# Mutating a minibinder against an anti-sigma B factor antagonist

The target, an anti-sigma B factor antagonist from Butyrivibrio fibrisolvens: MLTIDKTIDNKNGLFKLEGRLDTNTSRDLSAAFEETLPQLDTLTLDFEKLDYISSAGLRVILFAINTMEDKSQKVKVLHANDSIVEVLELTGFADDLDLE

The starting minibinder, 84 residues long: NSSSSLEEELEEIEERLERLNEYAEKKIIDDEEFYKLFKEIKKELKKLIKEADEEDEEQYEIILEMYDELLQMIVKYVYEKKKQ

Structure prediction before any mutation:
């Protein structure tokens, strides 16, 4: 199960994710990104309550990375747990993200 | 049509993915060698993703499927380490 809590303030988007970003729930995040990212100047993803990210979830993050790169912006990622940080670092996504 | 050249590159990458997965499952290689091989494959796929964005949706999907296979391996690899 994944809960997506999005907030947009002056074209700055914040997506707070809670639960698991797996094959099924990745579709929900993908749909939210397709609706929202075109109107944003910046994107921040808060992973504080995100327990797990699958390969499908990483694919959705890649989509966000590519979308914001067209706007000359890095996607910011907050509070990822140790396992998710390790996945992002080993996959090289950390190089394409602003991890805080 | 350049799709046959890309097809040859993708076939080579698929073989390397299968080999990497086999080596990791059988514990034939250590973490350092796994990471080295993983990074080499990732670099090639990342290059192809950039090229496909300019050419062809079908090619893009094939490359993303292979990138997904690579990502599945690293997620599995990290998860198995955490069980210890």
């Amino acid at each position: 199960m994944l809960t997506i809590d999005k907030t947009i303030d002056n074209k700055n988007g914040l997506f707070k994710l809670e639960g698991r970003l797996d094959t099924n729930t990745s579709r929900d995040l993908s749909a939210a990104f397709e609706e929202t990212l075109p109107q944003l100047d910046t994107l921040t993803l808060d992973f504080e309550k995100l327990d797990y990210i699958s390969s499908a979830g990483l694919r959705v993050i890649l989509f966000a990375i590519n979308t914001m790169e067209d706007k000359s912006q890095k996607v910011k990622v907050l509070h990822a747990n140790d396992s998710i940080v390790e996945v992002l670092e080993l996959t090289g996504f950390a190089d394409d993200l602003d991890l805080e | 049509n350049s799709s046959s050249s890309l097809e040859e590159e993708l076939e080579e990458i698929e073989e390397r993915l299968e080999r990497l997965n086999e080596y990791a499952e059988k514990k034939i290689i250590d973490d350092e060698e796994f990471y080295k091989l993983f990074k080499e494959i990732k670099k090639e796929l990342k290059k192809l993703i950039k090229e496909a964005d300019e050419e062809d949706e079908e090619q893009y999907e094939i490359i993303l499927e292979m990138y997904d296979e690579l990502l599945q391996m690293i997620v599995k690899y990290v998860y198995e380490k955490k069980k210890q």

The site on the target combines hydrophobic helix residues, including L58, V87, L90 and F93, with polar neighbours such as S55, R59, S83, E86 and T91, and a loop from D51 to S54. The binder meets it with its second and third helices. All structures and binding outcomes here come from computation, not experiment.

Each variant adds one mutation to the parent, the best design up to that point, and is compared with it.

## I74->D

Does I74->D help or hurt predicted binding? It hurts. I74, on the binder's third helix, rests against the target's L90 and T91, whereas the aspartate variant cannot be placed with confidence. Burying a charge beside a leucine is probably costly. I74 stays.

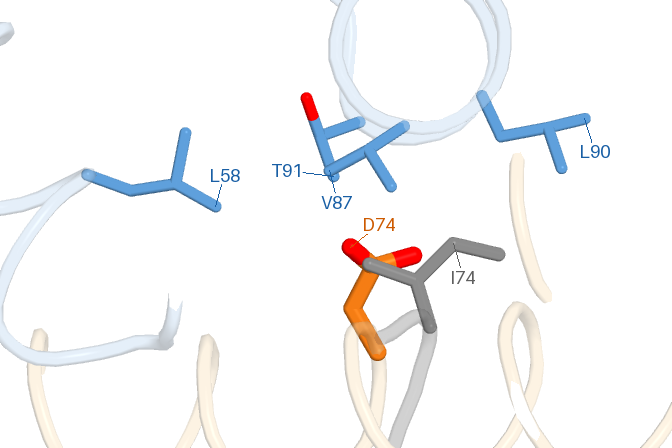
I74->D near the target's L58, V87, L90 and T91, with the old side chain gray, the new one orange and target residues blue. These views use one predicted model apiece and draw its polar contacts as dashes; the text counts only contacts that most of the models share.

## E14->A

Is the E14->A variant predicted to bind worse than the parent? No, it is about equivalent. Position 14 lies on the binder's first helix, and neither side chain there keeps a steady contact with the target. The parent is retained.

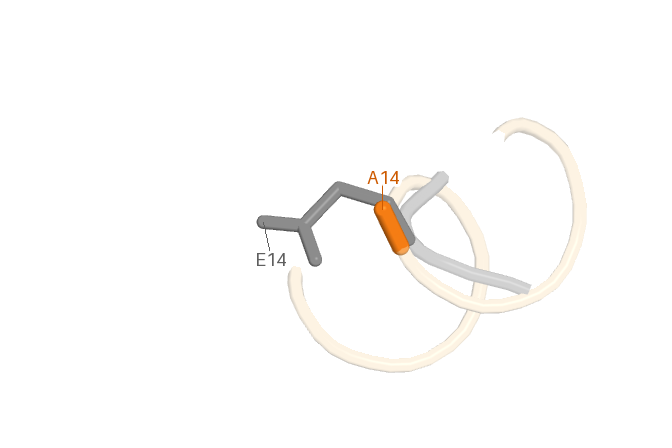
E14->A, with the old binder laid onto the new pose and no target residue near enough to draw.

## Y35->K

Does Y35->K improve predicted binding? Yes, and this variant becomes the parent. Lysine lies against the target's L90 as tyrosine did from the second helix, and the binder's Y77 now reaches L90 too. Lysine's hydrocarbon stem can cover a leucine, and its charge may suit the nearby acidic E86 and E89.

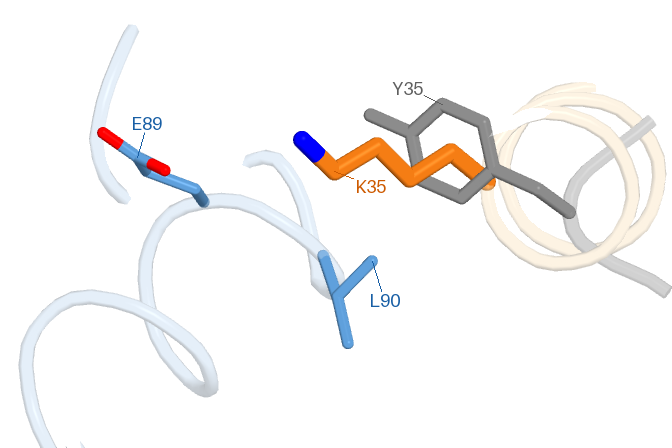
Y35->K beside the target's E89 and L90.

## Y79->E

Is it fair to say that the Y79->E variant outperforms the parent in predicted binding? No, it falls far short. In the parent, Y79 on the third helix leans on the target's Y52 and S83. Glutamate gives no reliable pose, plausibly because it trades a broad ring for a charge near the target's D51.

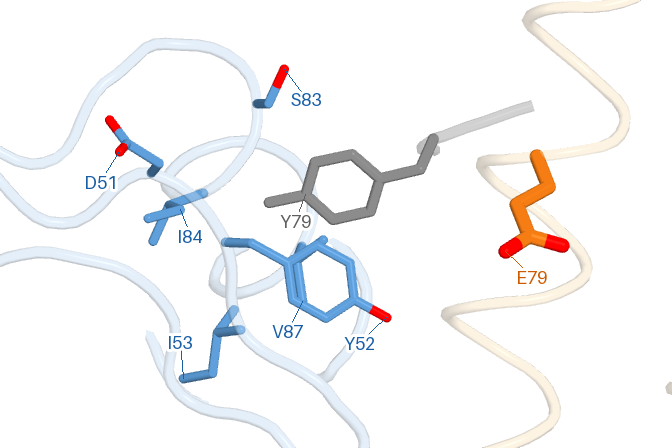
Y79->E among the target's D51, Y52, S83 and I84.

## V75->A

Does V75->A help or hurt in the model? It hurts badly, so V75 stays. This third-helix valine nestles against Y52 and S54 of the target's loop. With alanine the docking becomes uncertain, suggesting that valine's branches fill space that needs filling.

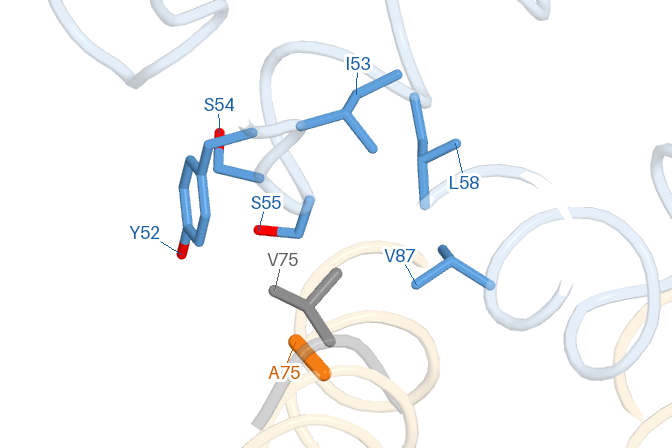
V75->A by the target's Y52, I53, S54 and S55.

## K81->L

Is the K81->L variant expected to bind worse than the parent? No, about the same. K81, late in the third helix, forms a salt bridge with the target's E86, while leucine makes no lasting contact. The bridge seems to contribute little, as is common for exposed ion pairs. The parent is unchanged.

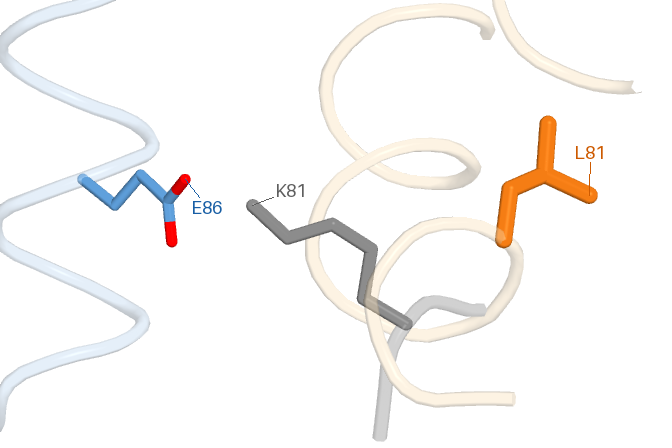
K81->L next to the target's E86.

## Y79->M

Does Y79->M improve computed binding? No, it makes it worse, though less severely than glutamate. Tyrosine's contacts with the target's Y52 and S83 give way to an uncertain pose. Flexible, hydrophobic methionine may be only a partial substitute for a flat ring.

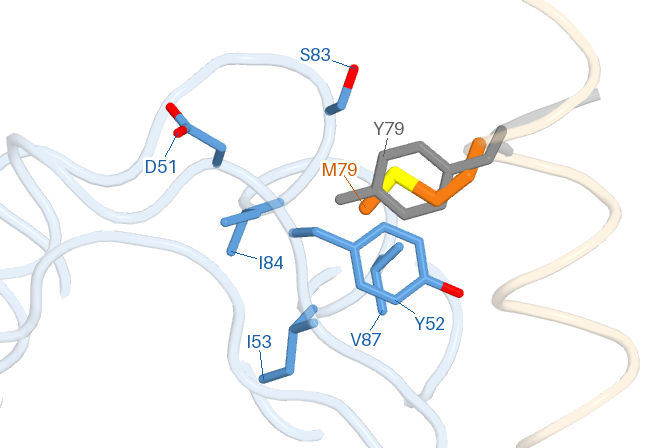
Y79->M near the target's Y52, I53, S83 and I84.

## L64->I

Can the L64->I variant be said to beat the parent in predicted binding? No, the two are on par. Neither isomer at this third-helix position touches the target consistently. The binder's K42 picks up a contact with the target's G92, without evident benefit, and L64 is kept.

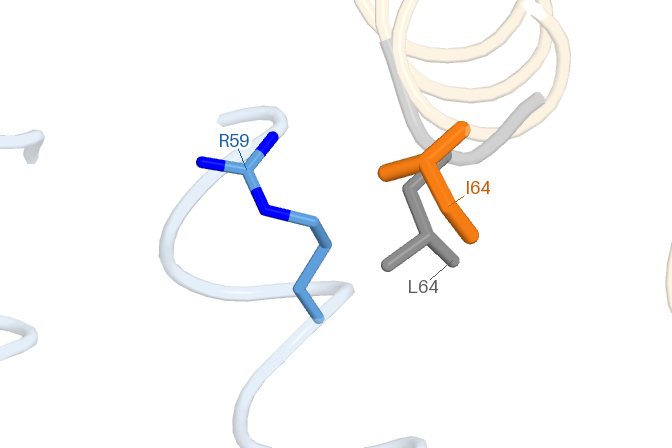
L64->I with the target's R59.

## Y79->H

Does Y79->H help or hurt the modelled interaction? It hurts greatly. Histidine keeps a ring at this position but yields no dependable complex. Being smaller and more polar, it probably cannot cover the target's Y52 and S83 as tyrosine does.

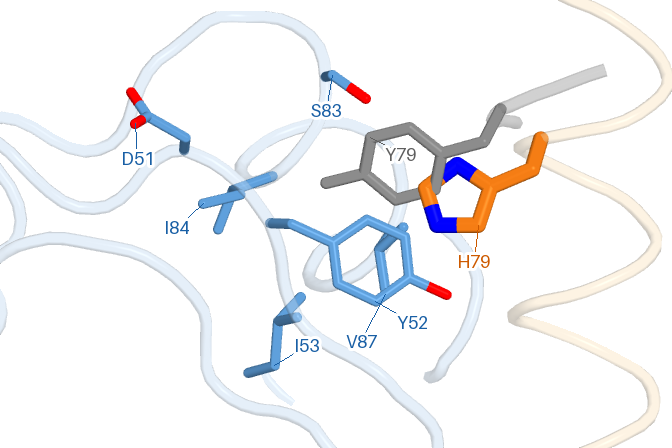
Y79->H facing the target's Y52, S83 and V87.

## Y79->K

Is the Y79->K variant a worse predicted binder than the parent? Yes, much worse. Where tyrosine sits against the target's Y52 and S83, lysine leaves the binding mode unresolved. Since both charges fare poorly, the missing ring is a likelier cause than the sign of the charge.

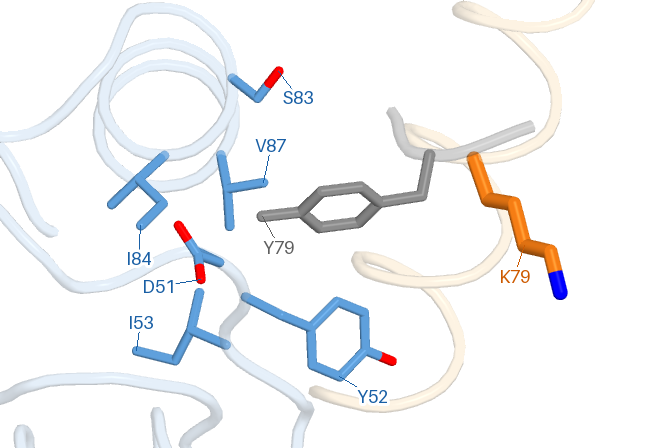
Y79->K close to the target's D51, Y52 and S83.

## V78->F

Does V78->F improve the predicted interaction? No, it makes it far worse. V78, on the third helix, tucks against the target's S83, E86 and V87. The phenylalanine variant has no trustworthy pose, perhaps because the ring crowds that target helix.

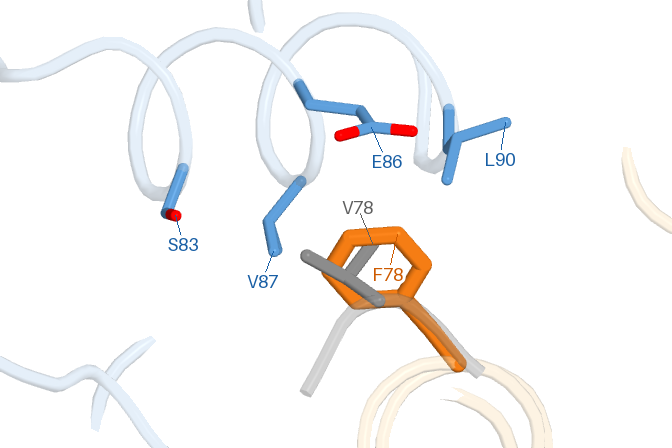
V78->F against the target's S83, E86, V87 and L90.

## V78->L

Does the V78->L variant outperform the parent in computed binding? No, it underperforms by a wide margin. Leucine is only one carbon larger, yet valine's fit against the target's S83, E86 and V87 is replaced by uncertain docking. Hydrophobicity alone appears insufficient in what looks like a tight space, and V78 stays.

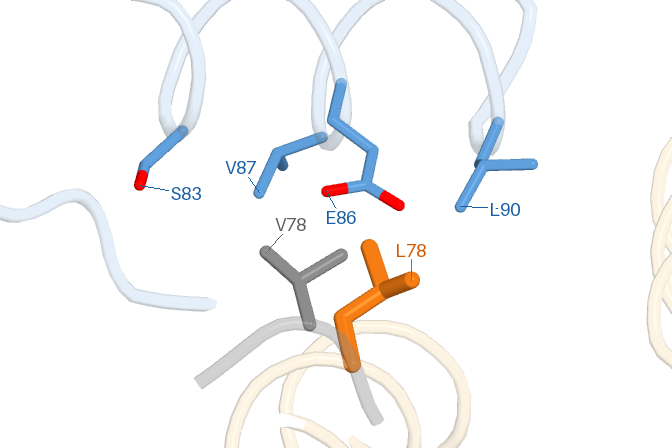
V78->L alongside the target's S83, E86, V87 and L90.

## Y79->I

Does Y79->I help or hurt expected binding? It hurts severely, and the model cannot settle on a placement. Branched isoleucine presumably lacks the reach and flat face that tyrosine offers the target's Y52 and S83. The parent keeps Y79.

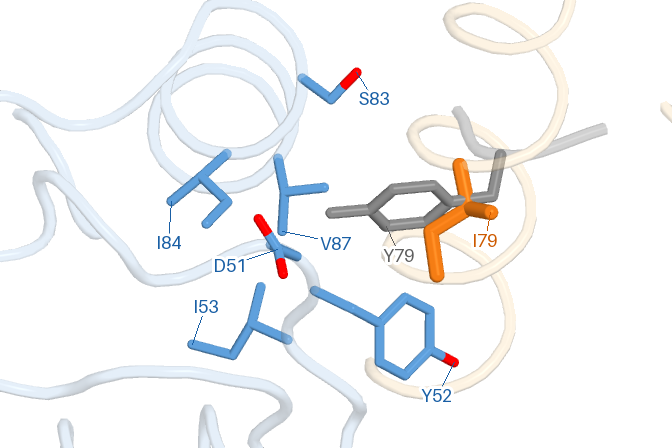
Y79->I, with the variant laid onto the earlier design's pose, near the target's Y52, S83 and I84.

## K42->L

Is the K42->L variant predicted to bind worse than the parent? No, it is better, and it becomes the new parent. K42, on the second helix, donates a hydrogen bond to the backbone of the target's T91, whereas leucine presses against that residue. Elsewhere, the binder's K39 gains a contact with L90, and its I74 loses the one with T91. Nonpolar cover for T91 may be worth more than a hydrogen bond that competes with water.

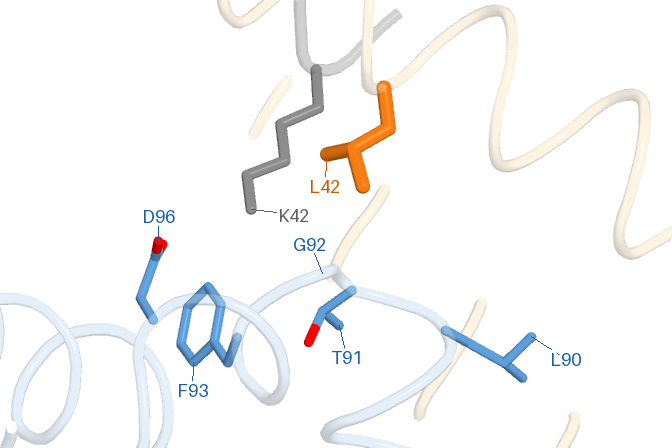
K42->L by the target's L90, T91, G92 and F93.

## K82->R

Does K82->R improve modelled binding? No, it is roughly neutral. K82, at the end of the third helix, touches the target's S83. Arginine keeps that contact and adds a hydrogen bond to the same serine, probably too exposed to count for much. Lysine remains.

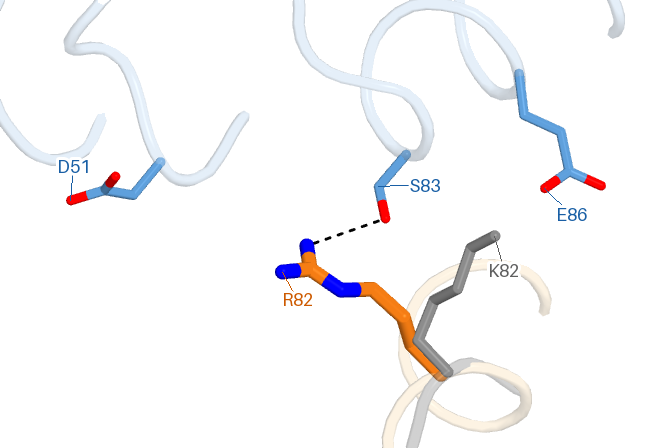
K82->R near the target's D51, S83 and E86.

## K82->F

Is the K82->F variant ahead of the parent in predicted binding? No, they are level. Lysine touches only S83, while phenylalanine spreads across the target's D82, S83 and E86. These polar residues likely offer a hydrophobic ring little reward, and the mutation is not kept.

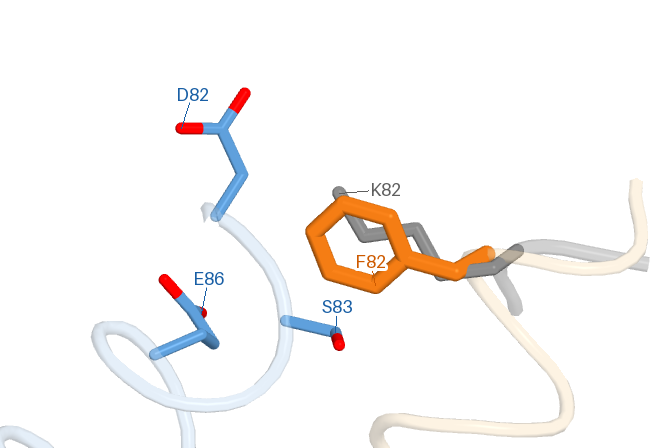
K82->F over the target's D82, S83 and E86.

## I74->A

Does I74->A help or hurt predicted binding? It helps greatly and is kept. In this parent, I74 touches only the target's L90, and alanine preserves that contact. The binder's K35 now also meets the target's E86, although the binder's D31 brings a like charge close to that glutamate. The contacts do not fully explain so large a gain, but a smaller side chain may let the helices settle closer. In that light, aspartate's trouble here was more likely its charge than its size.

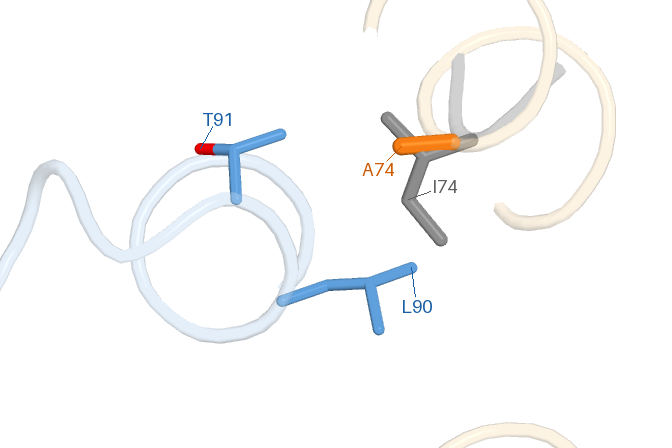
I74->A beside the target's L90 and T91.

## What the target asks of a binder

The best design overall carries Y35->K, K42->L and I74->A. Its modelled interface is confident, and its predicted binding is far better than that of the starting design.

Its sequence: NSSSSLEEELEEIEERLERLNEYAEKKIIDDEEFKKLFKEILKELKKLIKEADEEDEEQYEIILEMYDELLQMAVKYVYEKKKQ

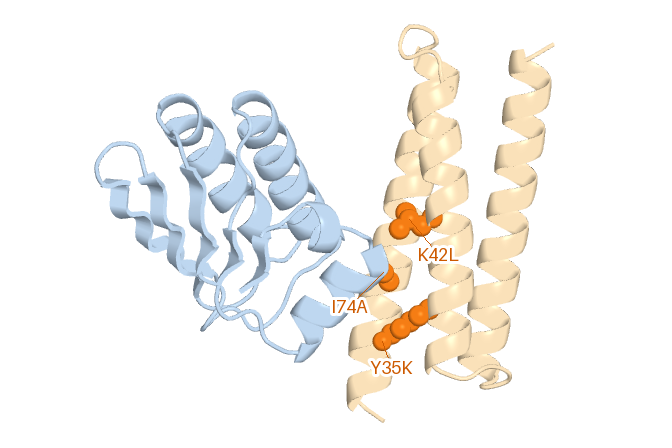
The whole final complex, with the target pale blue, the binder pale orange and the side chains that differ from the start as orange spheres.

The predictions favor a closely fitted third helix. The binder's V75 rests on the target's Y52 and S54, V78 on S83, E86 and V87, and Y79 on Y52 and S83. These positions appear to carry the interface, and they call for valine, valine and tyrosine. The binder's L71 and Q72 also meet the target's S55, with L71 reaching L58 and T91, though neither was mutated.

Around the target's L90 and T91, the predictions favor nonpolar contact with modest bulk: alanine at binder position 74, leucine at 42, and lysine at 35, which in the best design both covers L90 and pairs with E86. The binder's F38 and K39 add to the cover on L90, and farther away its D68 forms an untested salt bridge with the target's R59.

Binder positions 14, 64, 81 and 82 tolerate the substitutions tried, and extra contacts with the polar rim bring no predicted gain. The changes to avoid, according to the models, are an acidic residue at 74, a smaller side chain at 75, a larger one at 78, and the loss of tyrosine at 79.